# Refining a minibinder against a DUF4258 domain

The target is a DUF4258 domain-containing protein from the DPANN group, possibly just one domain of it.

Target sequence: MDVSEALSIIKRGLKKEIVESKHFLDQCRDRNLEPASVREVLINNDLLGILEQDTDLYKILFFYEQRKDLNIILKILPDKRLRLVTLFPCYSERRKR

Starting binder, 79 residues: RYLVMLLIDENGNELDIYASEDEDGNKRGIKVEFNGKTYILTSEKDVDALYEKIKSAFSKYDDFIEDARERMKEFLKSQ

Predicted starting complex, target first:
């Protein structure tokens, strides 16, 4: 599936009921992020990047508050709902510790 | 052909990656558009050379670009 077609499905799916995995919710909690705030940023802003990871699995790069960019991994389900799989920051020096 | 990646940074640098297939499904290469310039990649060496050229422009997103580099290599290897 072309990434621009996937983007259309993702933008519509963000306005529907979303399936949030336990791991995604744990990552939000560990980083003091509200899942609803993350969803609102994704709905209201253009993303910085999108990369196909596997069939129906996408990595999304987007700007978030506090001068932080975040990656989110999501899957497009057969019924076109979205499953949010994980979330993590984007830095060049990540994981130094 | 189809788009497999899009990235645009806050400074307006844009990177688009297209994979090419002929009508029989045979892979023909990768086309990259970077800041108005077009690069045709047919080998893993081509991918690495382009990666070195673009990584300073997207240094803030280098893990995203490294992932894209690996995806391009996988595409070319499958030919």
């Amino acid at each position: 599936m072309d990434v621009s077609e996937a983007l259309s499905i993702i933008k519509r799916g963000l306005k529907k009921e979303i399936v949030e995995s336990k791991h995604f919710l744990d990552q939000c909690r560990d980083r003091n992020l509200e899942p609803a705030s993350v969803r609102e940023v994704l709905i209201n802003n253009d993303l910085l990047g999108i990369l196909e990871q596997d069939t129906d699995l996408y990595k999304i790069l987007f700007f978030y508050e506090q001068r932080k960019d975040l990656n989110i991994i999501l899957k497009i389900l057969p019924d076109k709902r979205l499953r949010l799989v994980t979330l993590f920051p984007c830095y060049s020096e990540r994981r130094k510790r | 052909r189809y788009l497999v990646m899009l990235l645009i940074d806050e400074n307006g640098n844009e990177l688009d990656i297209y994979a090419s297939e002929d009508e029989d499904g045979n892979k023909r290469g990768i086309k990259v558009e970077f800041n108005g310039k077009t690069y045709i990649l047919t080998s893993e060496k081509d991918v690495d050379a382009l990666y070195e050229k673009i990584k300073s422009a997207f240094s803030k997103y280098d893990d995203f670009i490294e992932d894209a580099r690996e995806r391009m290599k996988e595409f070319l290897k499958s030919q």

The binder's first strand pairs with the target's strand at Leu48 and Ile50. Its second helix and the preceding loop lie across target Leu51, Lys59 and Leu61, reaching toward Arg94.

All structures and binding effects here come from computation, not measurement. Each mutant carries replacements in the binder and is compared with the template, the best design so far.

## L7M/I8L

Q: In the first strand, Leu7 grazes target Leu48, Gly49 and Leu61, while Ile8 makes a backbone hydrogen bond with Leu48. Will L7M/I8L strengthen predicted binding?

A: Yes, and this mutant becomes the template. Met7 packs against target Gly49, though Leu8 only brushes Leu48. Flexible methionine may fit better over glycine, but neither replacement can be credited alone.

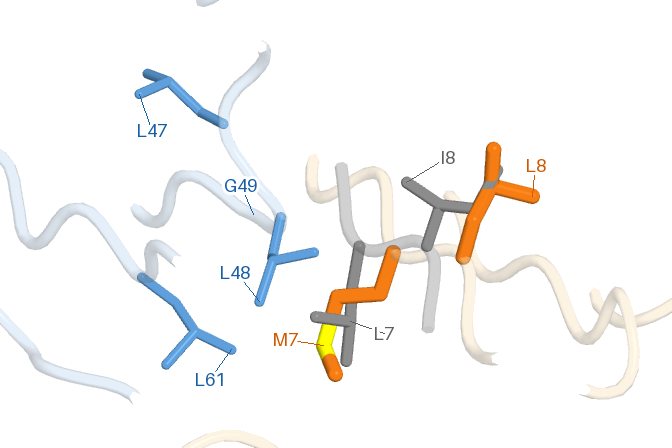
L7M/I8L near target Leu47, Leu48, Gly49 and Leu61, with old side chains gray, new ones orange and target residues blue. Dashes in these pictures mark polar contacts in a single prediction; the text follows the consensus of the predictions, so the two can differ.

## K45D

Q: Lys45, in the first helix, has no steady target contact. With K45D, would the modelled binder hold on more firmly?

A: No, less firmly. Asp45 makes no steady contact either, and binder Lys60 leaves target Ser92. Aspartate may destabilize the helix.

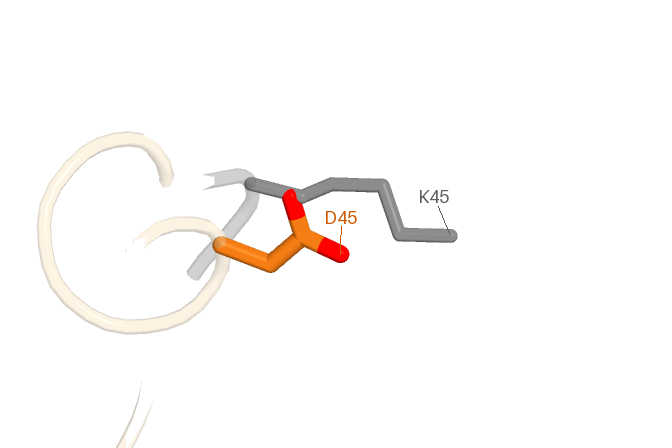
K45D, with no target residue close enough to draw.

## L6E/Y61T

Q: Strand residue Leu6 skims target Leu48, Gly49 and Ile50; loop residue Tyr61 rests on target Leu48, Leu61, Asp69 and Cys90. Does L6E/Y61T improve or worsen predicted binding?

A: It worsens it greatly, and no reliable complex emerges. Both replacements remove nonpolar surface, so either could be responsible.

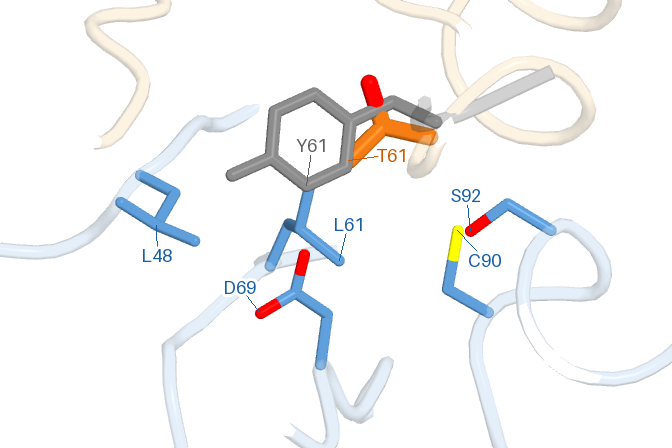
Y61T near target Leu48, Leu61, Asp69, Cys90 and Ser92.

## Y61R

Q: Will Y61R, replacing only that loop tyrosine, let the binder engage more strongly in the model?

A: No, far less strongly, with no dependable placement. Arginine could pair with target Asp69, but the neighboring leucines probably favor an aromatic ring.

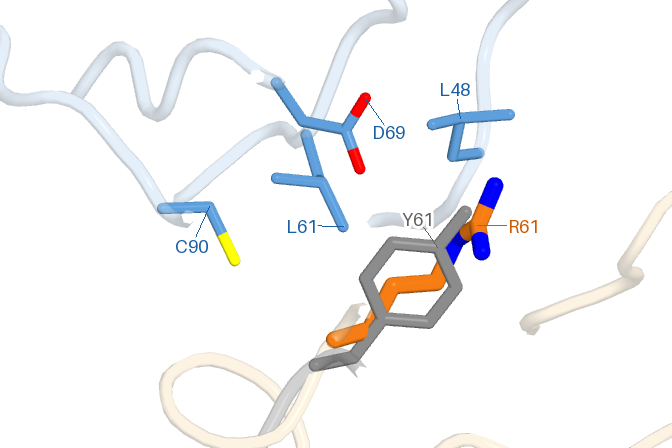
Y61R near target Leu48, Leu61, Asp69 and Cys90.

## D62Q

Q: Asp62, opening the second helix, just reaches target Arg94. Would D62Q give a firmer predicted hold?

A: No, about as firm as before, so the template stays. Gln62 only grazes target Tyr91 and Arg94, suggesting the negative charge contributes little.

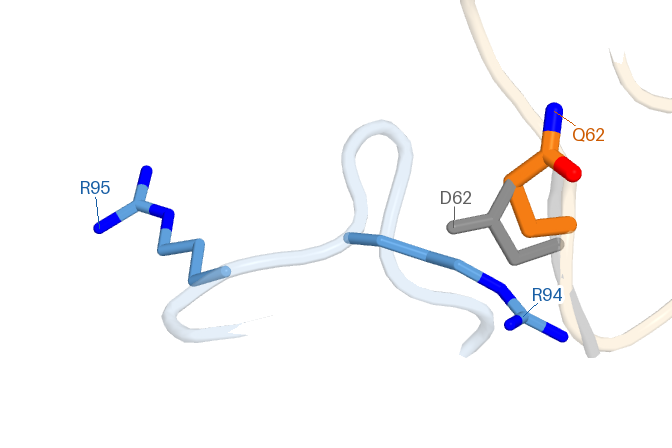
D62Q near target Arg94 and Arg95.

## D67T

Q: Asp67, in the second helix, touches target Leu51, hydrogen-bonds to Gln53 and forms a salt bridge with Lys59. Is D67T expected to help or hurt binding?

A: It hurts badly, leaving the binder's position uncertain. Uncharged threonine cannot keep the salt bridge, a likely cause.

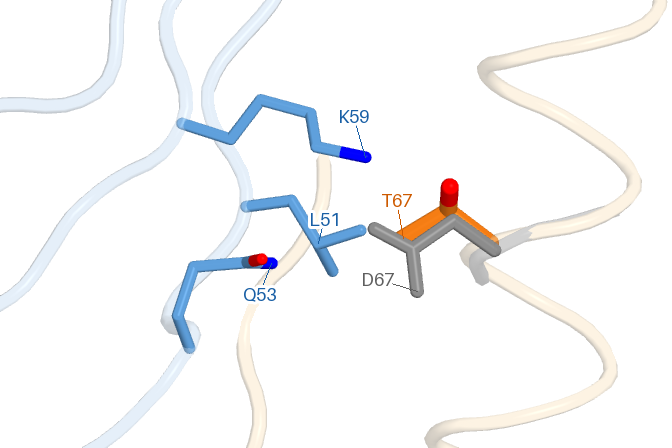
D67T overlaid on the template's pose, near target Leu51, Gln53 and Lys59.

## D63Y/R71L

Q: In the same helix, Asp63 has no steady partner and Arg71 lies against target Leu51. Will D63Y/R71L strengthen computed binding?

A: No, it weakens it. Tyr63 packs against target Leu61, Cys90 and Tyr91 and hydrogen-bonds to Asp69, while Leu71 keeps the Leu51 contact. Binder Lys60 loses target Ser92. Added contacts do not guarantee a better design.

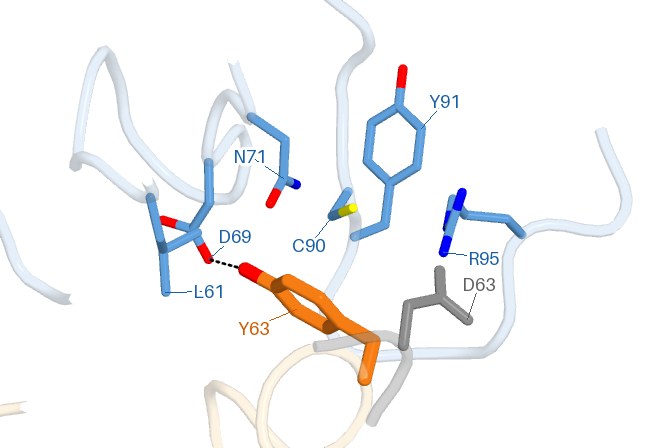
D63Y near target Leu61, Asp69, Asn71, Cys90, Tyr91 and Arg95.

## F64G

Q: Phe64, also in that helix, covers target Gly49, Ile50, Leu51, Lys59 and Leu61. Would the modelled grip be firmer with F64G?

A: No, far weaker, with no trustworthy arrangement. Glycine probably leaves this largely nonpolar patch unfilled and loosens the helix.

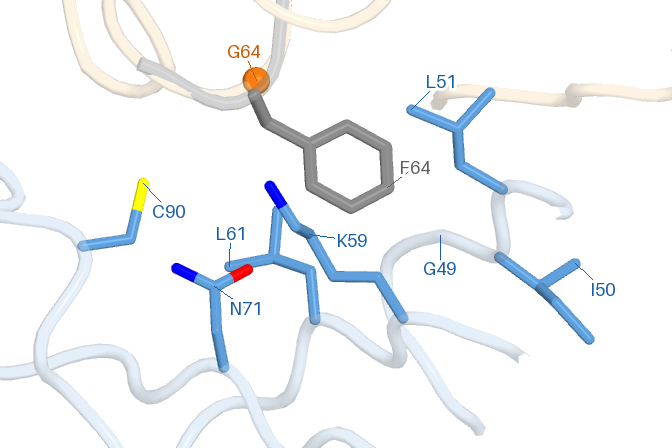
F64G overlaid on the template's pose, near target Gly49, Ile50, Leu51, Lys59 and Leu61.

## Y2R

Q: Tyr2, early in the first strand, leans on target Asp2. Does Y2R improve or worsen predicted binding?

A: It improves it and is carried forward. Arg2 packs against target Met1 and forms a salt bridge with Glu52, so complementary charge is the likely benefit. Binder Leu3, Val4 and Ala68 gain contacts, while Lys60 and Tyr61 lose some.

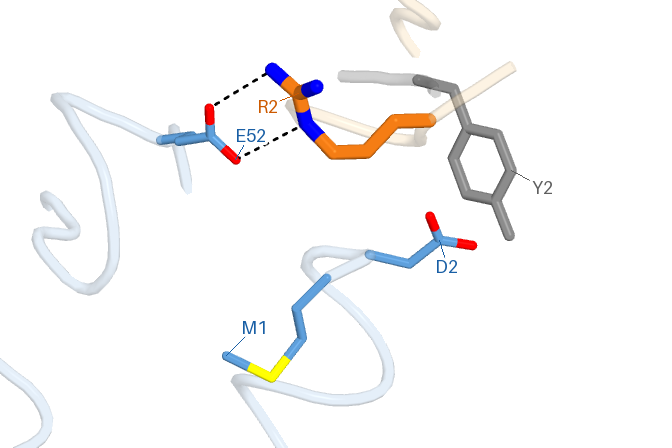
Y2R near target Met1, Asp2 and Glu52.

## L8F

Q: Leu8 now makes a backbone hydrogen bond with target Leu48. Will L8F make the predicted engagement stronger?

A: No, about as strong, and leucine stays. Phe8 keeps the bond and adds packing on Leu48, apparently to little effect.

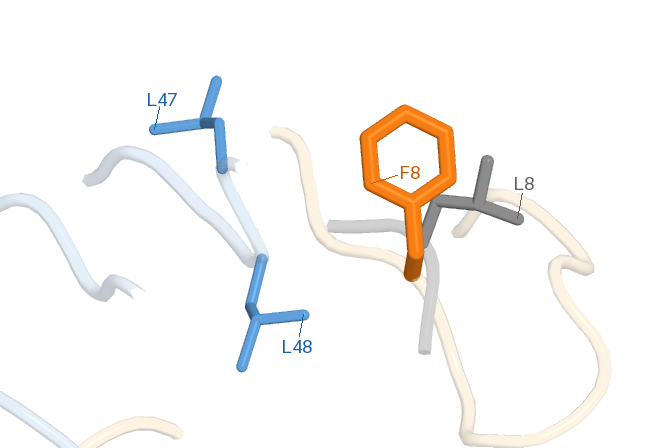
L8F near target Leu47 and Leu48.

## D67T on the Arg2 template

Q: Asp67 still meets target Leu51, Gln53 and Lys59. Would D67T firm up this template's predicted hold?

A: No, it is much weaker. Thr67 touches target Gln53 and hydrogen-bonds to Lys59, but binder Val4 and Arg71 lose contacts. A hydrogen bond seems a poor substitute for the salt bridge.

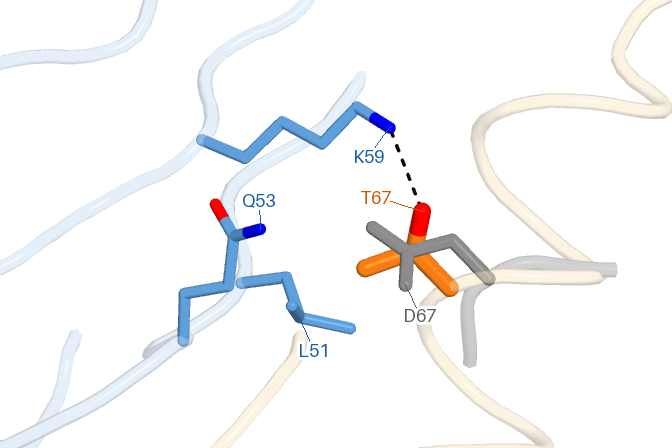
D67T near target Leu51, Gln53 and Lys59.

## D62M

Q: Asp62 currently has no steady target contact. Is D62M predicted to improve or worsen binding?

A: It improves it, giving a new template. Met62 packs against target Ser92 and Glu93, binder Asp63 hydrogen-bonds to the target's Tyr91 backbone, and binder Tyr61 regains target Asp69. Methionine may settle against this loop better than polar aspartate or glutamine.

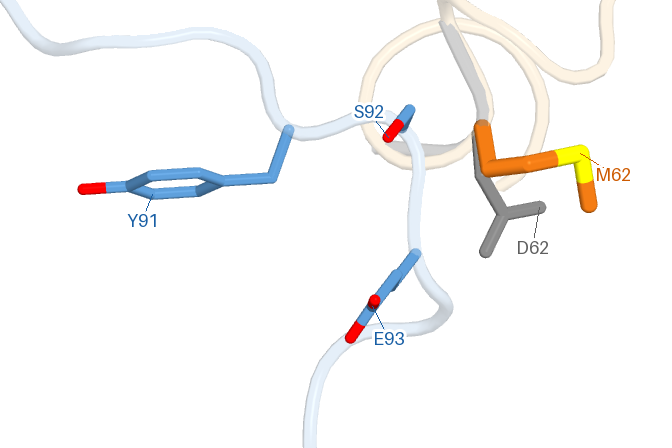
D62M near target Tyr91, Ser92 and Glu93.

## L6E

Q: Leu6 now packs against target Val3 and Ser4 and pairs its backbone with Ile50. Will L6E alone strengthen modelled binding?

A: No, it weakens it sharply, and no convincing complex forms. Burying a charge beside target Val3 is probably costly.

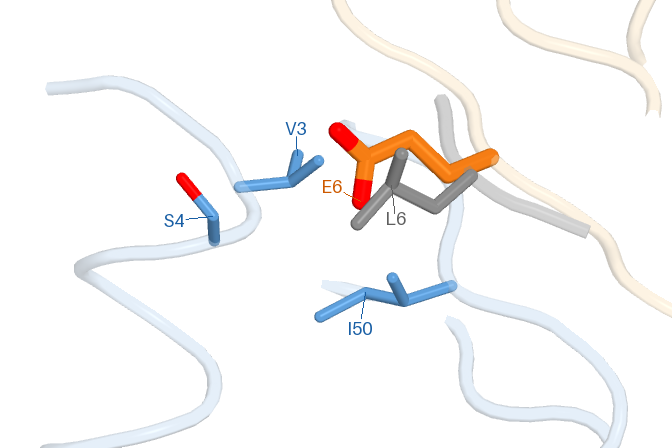
L6E overlaid on the template's pose, near target Val3, Ser4 and Ile50.

## M7L/M62F

Q: Met7 sits on target Gly49, and Met62 on Ser92 and Glu93. With M7L/M62F, would the predicted hold be firmer?

A: No, far less firm. Leu7 merely brushes the target strand, while Phe62 keeps the loop contacts and adds a backbone bond to target Tyr91. Binder Arg2 loses its contacts, and Leu3 a hydrogen bond. The strand may shift, though neither replacement can be singled out.

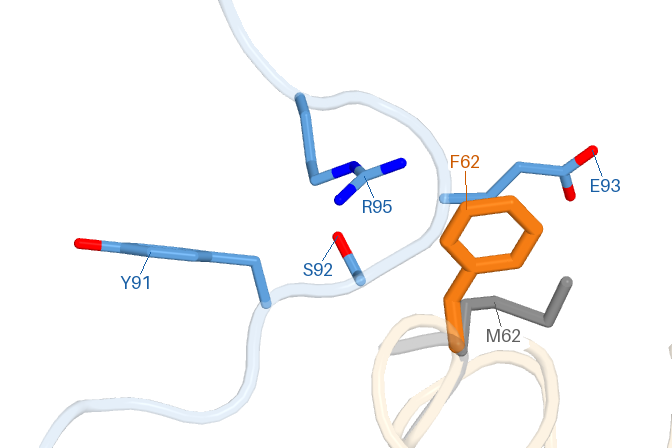
M62F near target Tyr91, Ser92, Glu93 and Arg95.

## R71L

Q: Arg71 now packs against target Leu51 and Gln53 and hydrogen-bonds to the latter's backbone and side chain. Does R71L alone help or hurt computed binding?

A: It hurts greatly. Leu71 retains only target Leu51, and binder Leu3 loses hydrogen bonds to target Asp2 and Val3. Leucine's inability to bond with Gln53 likely matters.

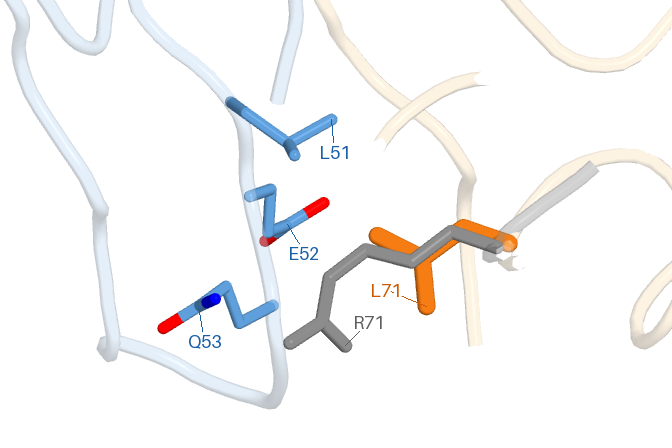
R71L near target Leu51, Glu52 and Gln53.

## K55Q

Q: Lys55, in the first helix, has no steady target partner. Will K55Q strengthen predicted binding?

A: No, it weakens it. Gln55 hydrogen-bonds to target Arg94, and binder Leu6 and Met62 gain contacts, so the interface does not explain the decline.

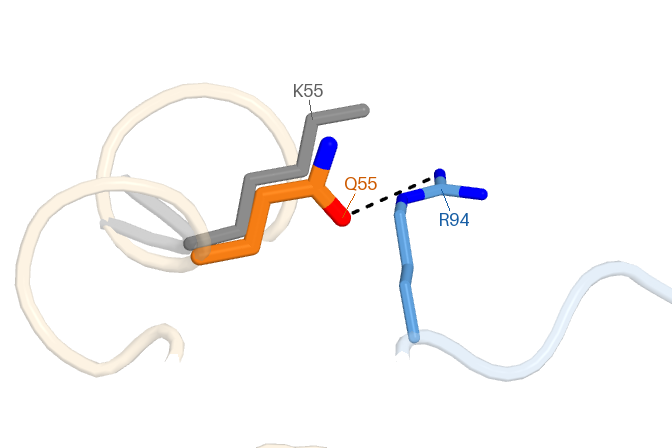
K55Q near target Arg94.

## Y61K/F64H

Q: Tyr61 rests on target Leu48, Leu61 and Asp69, and Phe64 on the patch around Leu51. Would Y61K/F64H tighten the modelled hold?

A: No, it is far weaker, with no reliable placement. More polar side chains probably suit this surface poorly, though their separate effects are unknown.

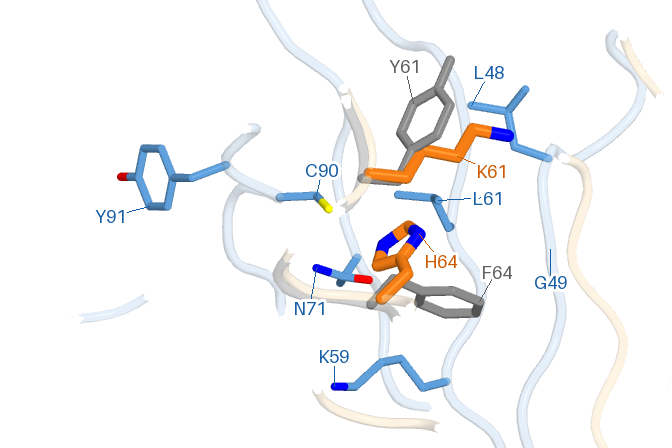
Y61K/F64H overlaid on the template's pose, near target Leu48, Gly49, Lys59, Leu61 and Cys90.

## V4L

Q: Val4, in the first strand, packs against target Glu52 and pairs with its backbone. Does V4L improve or worsen predicted binding?

A: It worsens it greatly. Leu4 keeps only the backbone bond; binder Leu3 loses target Asp2, and Arg71 loses a hydrogen bond to target Gln53. Valine's compact, strand-favoring shape may keep these neighbors aligned.

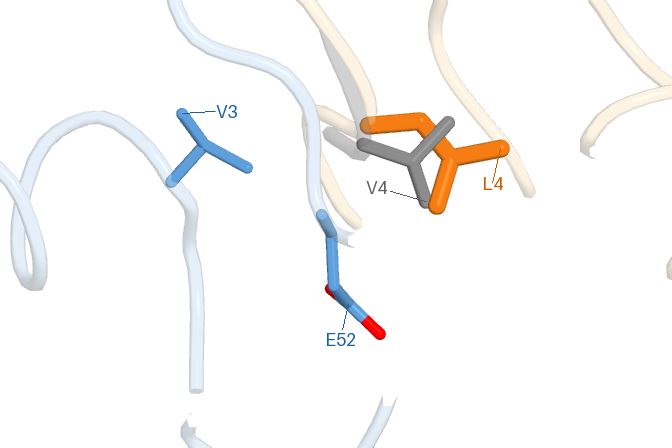
V4L near target Val3 and Glu52.

## The resulting design

The best design carries Y2R/L7M/I8L/D62M. Its predicted binding is far better than the start's, and its interface is modelled with confidence.

Final sequence: RRLVMLMLDENGNELDIYASEDEDGNKRGIKVEFNGKTYILTSEKDVDALYEKIKSAFSKYMDFIEDARERMKEFLKSQ

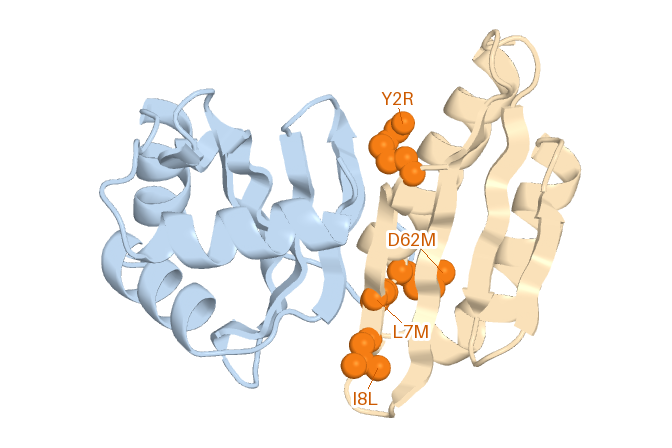
The final complex, with the target pale blue, the binder pale orange and changed side chains as orange spheres.

## What this target wants

The predictions favor a binder strand paired with target Leu48, Ile50 and Glu52. Along it, they prefer positive Arg2 for target Glu52, compact Val4 and nonpolar Leu6. Met7 appears in the best design but is never tested alone, and position 8 accepts leucine or phenylalanine.

Beside that strand, they favor aromatic Tyr61 and Phe64 over the target's leucines, flexible Met62 against its Ser92 loop, negative Asp67 for its Lys59, and hydrogen-bonding Arg71 for its Gln53.

They disfavor charge at binder positions 6 and 61, removing the ring at 64, enlarging Val4 to leucine, and giving up the polar partnerships of Asp67 and Arg71. Even binder Lys45 and Lys55, which lack steady target contacts, fare better than the replacements tried.